# Side-chain replacements in a minibinder for the ribonuclease VapC

The target, bacterial ribonuclease VapC: MNVVDSSGWLEYFADGPNAQFFAGAIEATDKLLVPAISVAEVFKRVLQQRSEDEALQAVALMRQGTMVELDFSLALHAAKLGHELKLPLADSIILATARAHDATLFTQDSDFEGIEGVQFISKQP

The starting minibinder, 93 residues long: SRRFTREVFAADTNLPALLIFLEEAAGLVGEPPEIRRVLGELREAGRRVRRDGSIENRLEFYQIAVRLMGLFPEEFFDELRALRERVKARLRR

Predicted complex (target, then binder):
Amino acid sequence: MNVVDSSGWLEYFADGPNAQFFAGAIEATDKLLVPAISVAEVFKRVLQQRSEDEALQAVALMRQGTMVELDFSLALHAAKLGHELKLPLADSIILATARAHDATLFTQDSDFEGIEGVQFISKQP
Amino acid sequence: SRRFTREVFAADTNLPALLIFLEEAAGLVGEPPEIRRVLGELREAGRRVRRDGSIENRLEFYQIAVRLMGLFPEEFFDELRALRERVKARLRR
Repeated sequence: MNVVDSSGWLEYFADGPNAQFFAGAIEATDKLLVPAISVAEVFKRVLQQRSEDEALQAVALMRQGTMVELDFSLALHAAKLGHELKLPLADSIILATARAHDATLFTQDSDFEGIEGVQFISKQP
Repeated sequence: SRRFTREVFAADTNLPALLIFLEEAAGLVGEPPEIRRVLGELREAGRRVRRDGSIENRLEFYQIAVRLMGLFPEEFFDELRALRERVKARLRR
């Protein structure tokens, strides 16, 4: 099972230098888990940078994976994990979602570098 | 195909342009029954958007469009990419 954070989704949609690193995880849609918070983050970012229709296209593509809602138990685990690792709340929810499903998290956000269960690639200039 | 879907998204495409492209793409691949059926769903979703351009209706349209693009055989990738560029050029005029 695979999870991709907002940094990976935005790289994939922009067809950026690291898009191929994320393509394997995103395009294996039967193994793709999508935390609901990632939908909100990607929609907001694409809305700010492009247009509402482009943001809708992005989240329509994300919805090909299995959506994972933030339930009560996941929220508590995410809060504890973020406290222990000193992660922002959104990042802690994404990591906790991946761990709850024994999934690999794919990212280019350095906040995740070195964390167990994370496949990190350095963002290119 | 999944690769084709990514390439279409990376380009600036609006809802009417996407529908025109997908109608022509379906014709190019011979409109197999499943593609014809999903294209029918896409046209109906497009009519709903024209009557009510809500977020929900536009999202439904794009979800059907993504599903339809995933049905195109990978052997048509180069032809579909070329078609897309021709449709884009035509619609700029």

The site on VapC was mostly helical. It ran from the acidic E52, D53 and E54, past L56, Q57, A60 and L61, to R63 and Q64, with Y12 and E27 nearby. The binder met it with helix 1, the loop after it, and helix 4.

Nothing was measured at the bench: all structures and outcomes were computed. Each trial made one replacement in the best design so far, called the parent.

## 1. Q63E

Q63E, in binder helix 4, left predicted binding about the same. Both side chains lay against target A60 and R63, and glutamate turned a hydrogen bond with R63 into a salt bridge. Pairing the charges brought no evident benefit, so glutamine stayed.

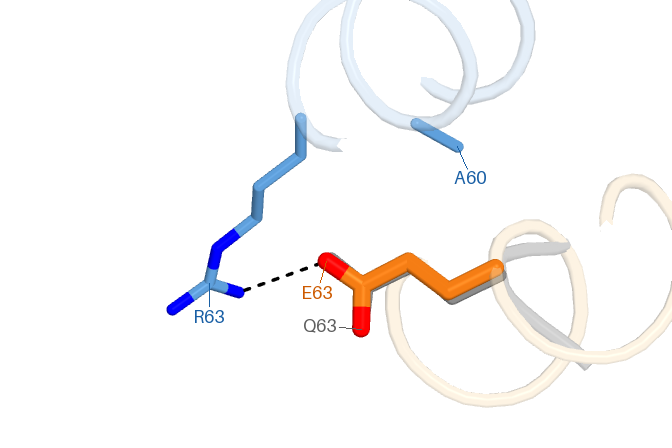
Q63E, with the old side chain in gray, the new one in orange, and target A60 and R63 in blue. Dashes in these pictures mark polar contacts in a single prediction; the description keeps to bonds found in a majority of the models.

## 2. L15P

With L15P, in helix 2, predicted binding was stronger, and this design became the parent. Leucine had made no lasting target contact, and proline only grazed D53. Elsewhere, binder Y62 gained a hydrogen bond to target Q57, binder R2 reached target T29, and binder D12 no longer sat near the like charge of target E54. The benefit was probably indirect, perhaps through a shift in the preceding loop.

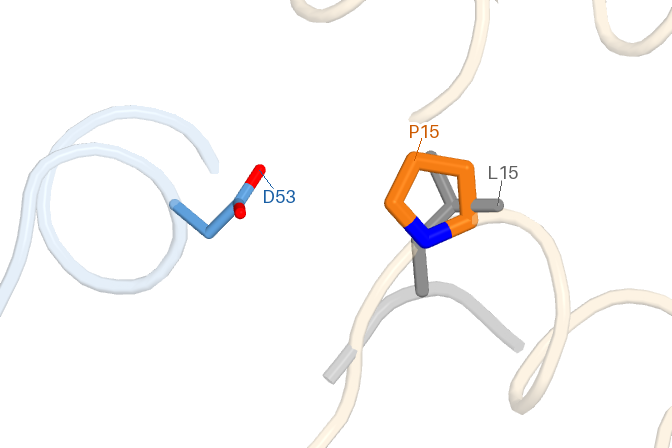
L15P beside target D53.

## 3. L59I

L59I, in helix 4, weakened predicted binding and was dropped. Isoleucine kept leucine's contacts with target L56 and A60 and added V59. However, hydrogen bonds from binder R6 and Y62 were lost, and binder D12 again approached target E54. Branching closer to the backbone may have nudged the helix out of its better fit.

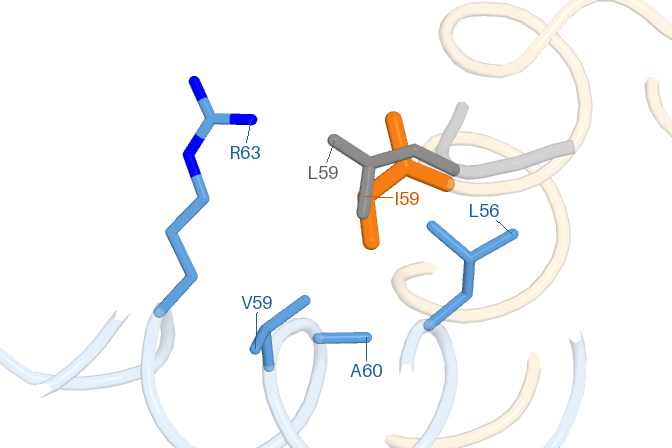
L59I among target L56, V59, A60 and R63.

## 4. Y62F

Next came Y62F in helix 4, and predicted binding was weaker. The ring still rested on target D53, L56 and Q57, but without the hydroxyl the hydrogen bonds to D53 and Q57 disappeared. This suggested that tyrosine's polar tip mattered, and Y62 was retained.

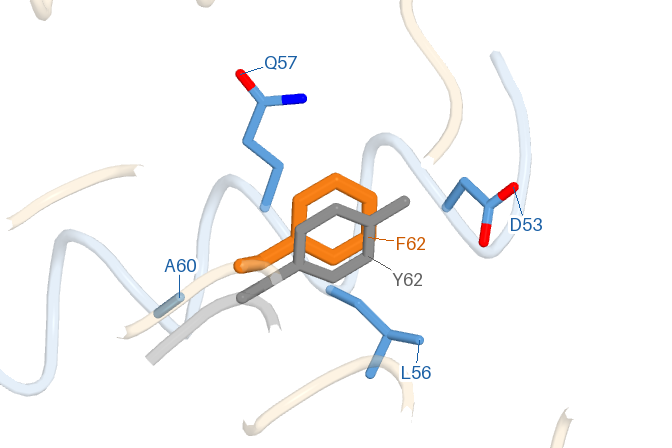
Y62F with target D53, L56, Q57 and A60.

## 5. T5W

T5W, in helix 1, made little difference to predicted binding. Threonine had touched target L61, while the much larger tryptophan also reached E27, T29 and Q64. Binder R2 lost its hold on T29, and binder R6 its hydrogen bond to target Y12, which may have offset the added packing. The parent stood.

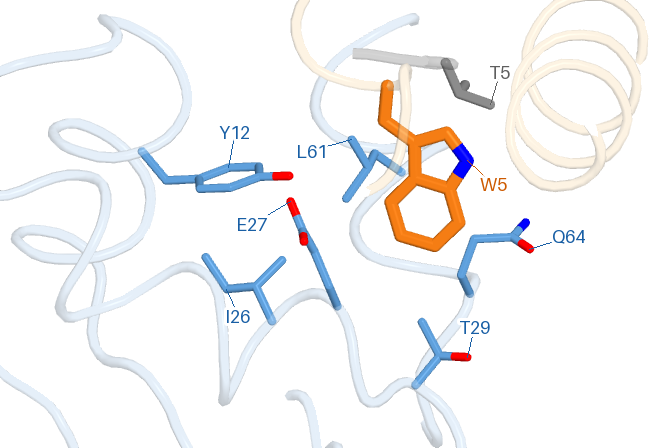
T5W with target Y12, I26, E27, T29, L61 and Q64.

## 6. Q63R

Predicted binding weakened with Q63R, which was set aside. In this parent, glutamine leaned on target A60 and R63, whereas arginine scarcely reached either. Binder R6 and Y62 also lost hydrogen bonds. Repulsion between the new arginine and the target's own was a plausible cause.

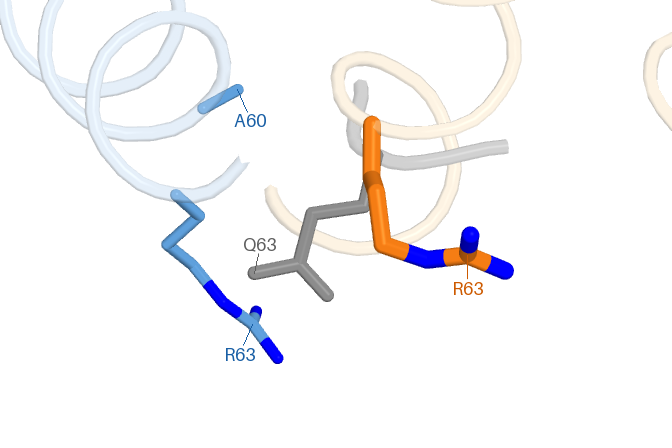
Q63R opposite target A60 and R63.

## 7. Y62N

Y62N made predicted binding far weaker, so tyrosine stayed. Asparagine still touched target L56 and Q57, but gave up the packing against D53 and the hydrogen bonds to D53 and Q57. A short polar side chain apparently could not stand in for a ring with a polar group at its far end.

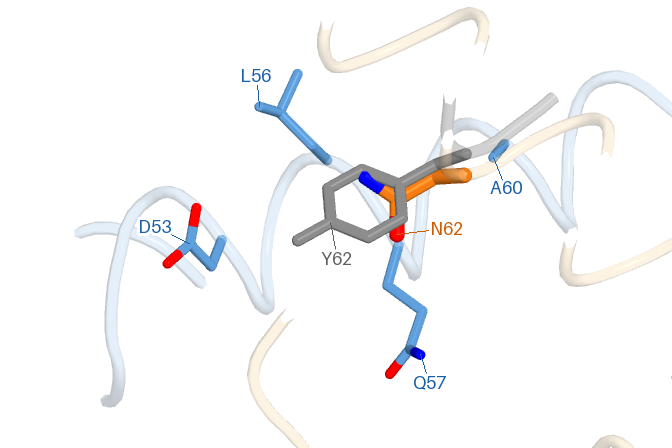
Y62N with target D53, L56, Q57 and A60.

## 8. R2P

R2P, at the start of helix 1, strengthened predicted binding and was carried forward. Proline kept arginine's contact with target E27 but lost the packing and hydrogen bond at T29. Meanwhile, binder R3 gained a backbone hydrogen bond with target Y12. Proline often suits the first turn of a helix, and here it may have helped position its neighbor.

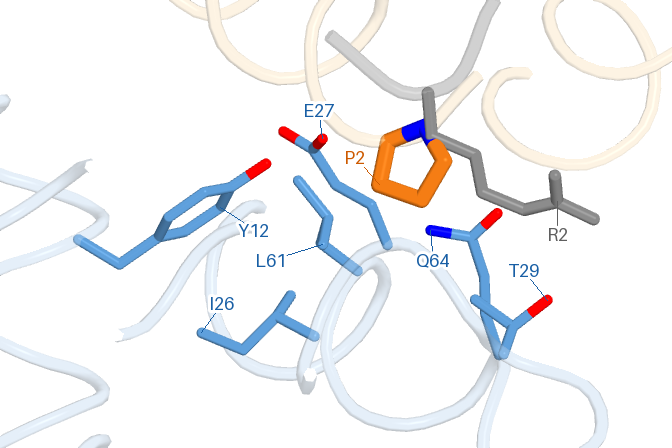
R2P with target Y12, I26, E27, T29, L61 and Q64.

## 9. D12F

The loop replacement D12F gave stronger predicted binding and a new parent. Aspartate had held no steady target contact, while phenylalanine made a backbone hydrogen bond with Q57. Binder T13 and R58 also gained packing against target E54 and E52, respectively. Removing a negative charge near this acidic patch may have let the loop settle.

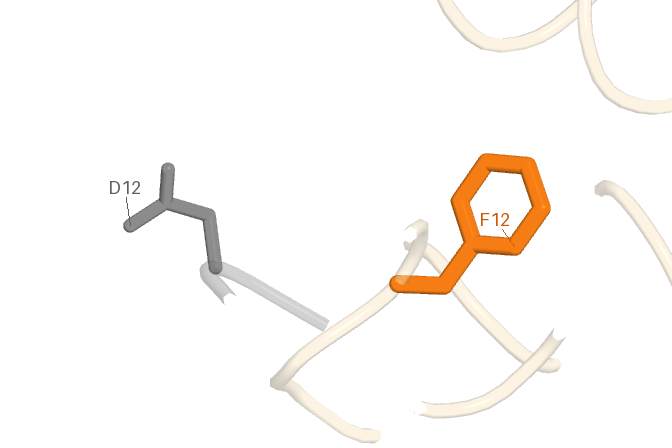
D12F, with the old binder laid onto the new pose and no target residue near enough to draw.

## 10. F9N

After F9N, in helix 1, predicted binding was essentially unchanged. Asparagine lay against target Q57 as phenylalanine had, and binder I55 picked up a contact with target L56. The ring seemed dispensable, though the parent kept it.

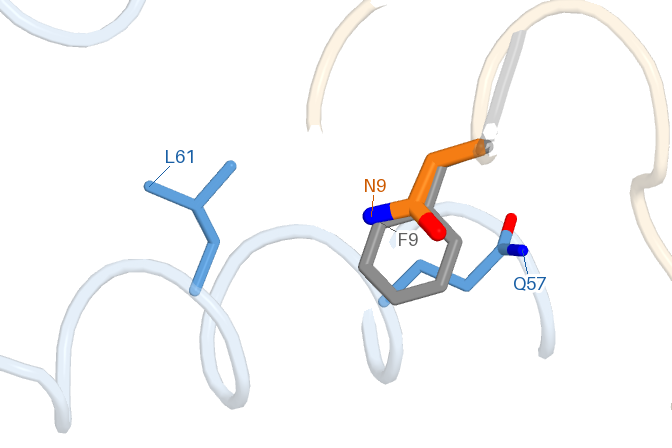
F9N near target Q57 and L61.

## 11. L18A

L18A, in helix 2, left predicted binding much weaker and was discarded. Leucine had only brushed target Q57, and alanine made no steady contact, too small a change to explain the result. Farther away, binder R6 lost its hydrogen bond to target Y12, and binder Q63 let go of target R63. Leucine's bulk may have supported the binder's own fold.

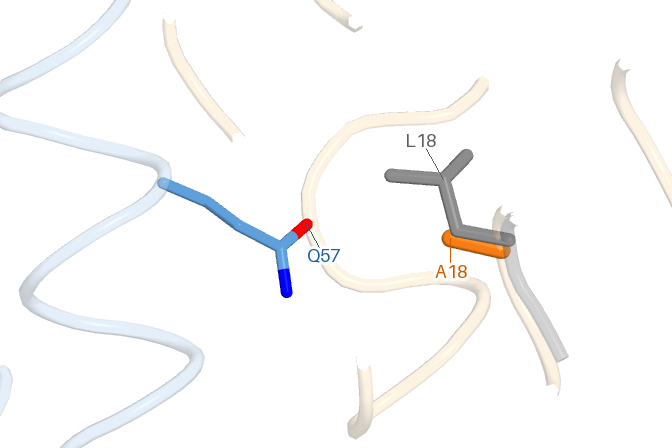
L18A near target Q57.

## 12. F12L

Back in the loop, F12L held predicted binding about level and was not adopted. The backbone hydrogen bond with target Q57 survived. The earlier gain here therefore seemed to owe more to replacing aspartate with a nonpolar residue than to the ring itself.

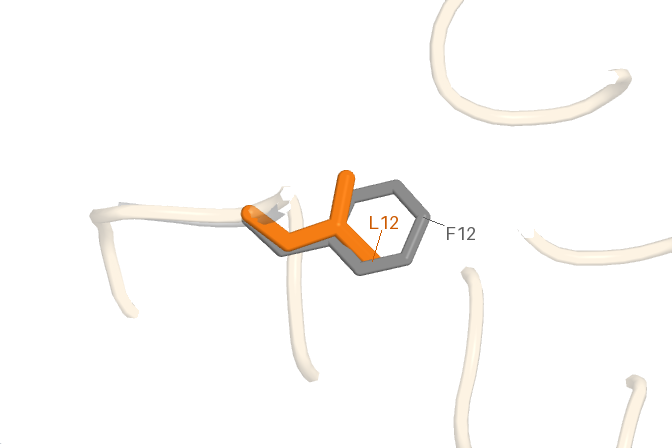
F12L, with no target residue close enough to show.

## 13. T5V

Predicted binding hardly moved with T5V, and threonine remained. Valine has a methyl where threonine has a hydroxyl, and both rested against target L61. Like tryptophan before it, valine pointed to a tolerant position.

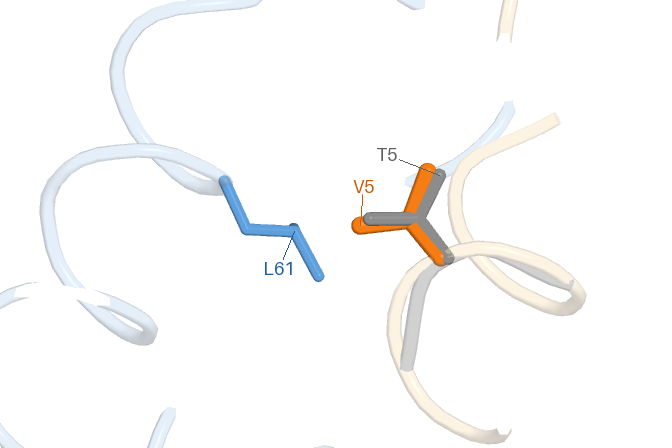
T5V beside target L61.

## 14. Q63A

Q63A had no clear effect on predicted binding, leaving the parent in place. Alanine lost the hydrogen bond to target R63 and made only glancing contact with it and A60. With glutamine, glutamate and alanine all comparable, avoiding a positive charge appeared to matter more here than making a bond.

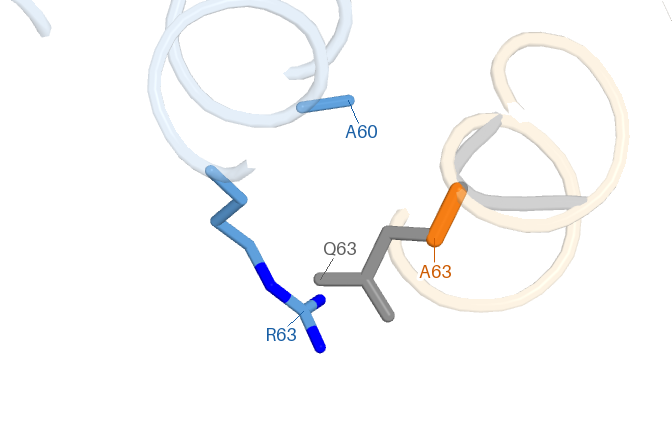
Q63A opposite target A60 and R63.

## 15. P15R

P15R, in helix 2, roughly matched the parent in predicted binding, so proline stayed. Arginine formed a salt bridge with target D53, which proline had only skimmed, and binder I55 shifted from target E52 to L56. Since arginine served as well, the earlier gain over leucine probably did not require proline's rigidity.

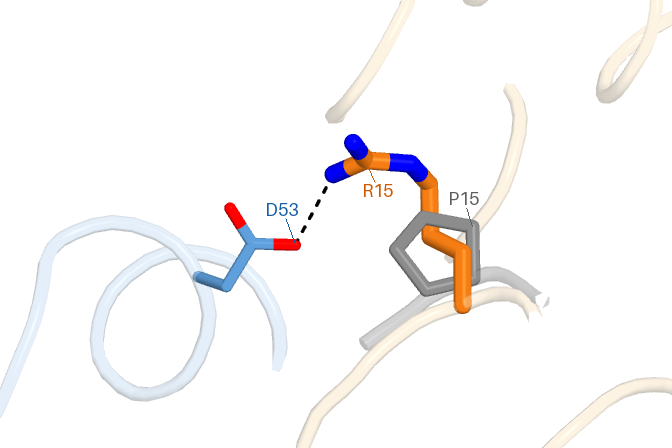
P15R beside target D53.

## 16. Y62G

Y62G gave weaker predicted binding and was not kept. Tyrosine's hydrogen bond to target D53 and its packing against D53, L56 and Q57 vanished, leaving a faint contact with A60. Binder F9 and N14 gained backbone hydrogen bonds with target Q57. These may have made the loss milder than with asparagine, although the two trials had different parents.

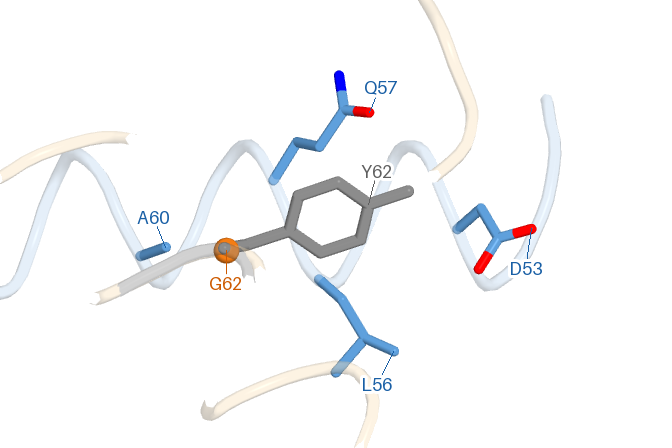
Y62G with target D53, L56, Q57 and A60.

## The resulting design and what the predictions favored

The best design carried R2P, D12F and L15P, and its predicted binding was far stronger than that of the start, with a confidently modelled interface.

Its sequence: SPRFTREVFAAFTNPPALLIFLEEAAGLVGEPPEIRRVLGELREAGRRVRRDGSIENRLEFYQIAVRLMGLFPEEFFDELRALRERVKARLRR

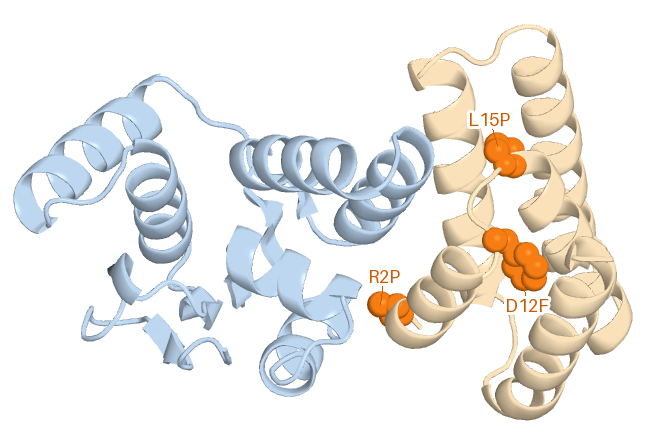
The whole complex, with VapC in pale blue, the binder in pale orange, and the side chains from R2P, D12F and L15P as orange spheres.

In the model, binder helix 4 carried much of the interface. R58 paired with target E52 and D53, L59 and Y62 covered target L56, and V66 met target A60 and Q64. From helix 1, R3 and R6 formed salt bridges with target E27 and D15, respectively. Of these binder positions, only 59 and 62 were varied.

The predictions favored tyrosine at binder position 62, with both ring and hydroxyl, along with leucine at 59 and 18, proline at 2, a nonpolar residue at 12, and proline or arginine at 15. Positions 5 and 9 tolerated the replacements tried. The changes to avoid were an acidic residue at 12 near the target's acidic patch, arginine at 63 facing target R63, isoleucine at 59, and trimming the side chain at 18 or 62.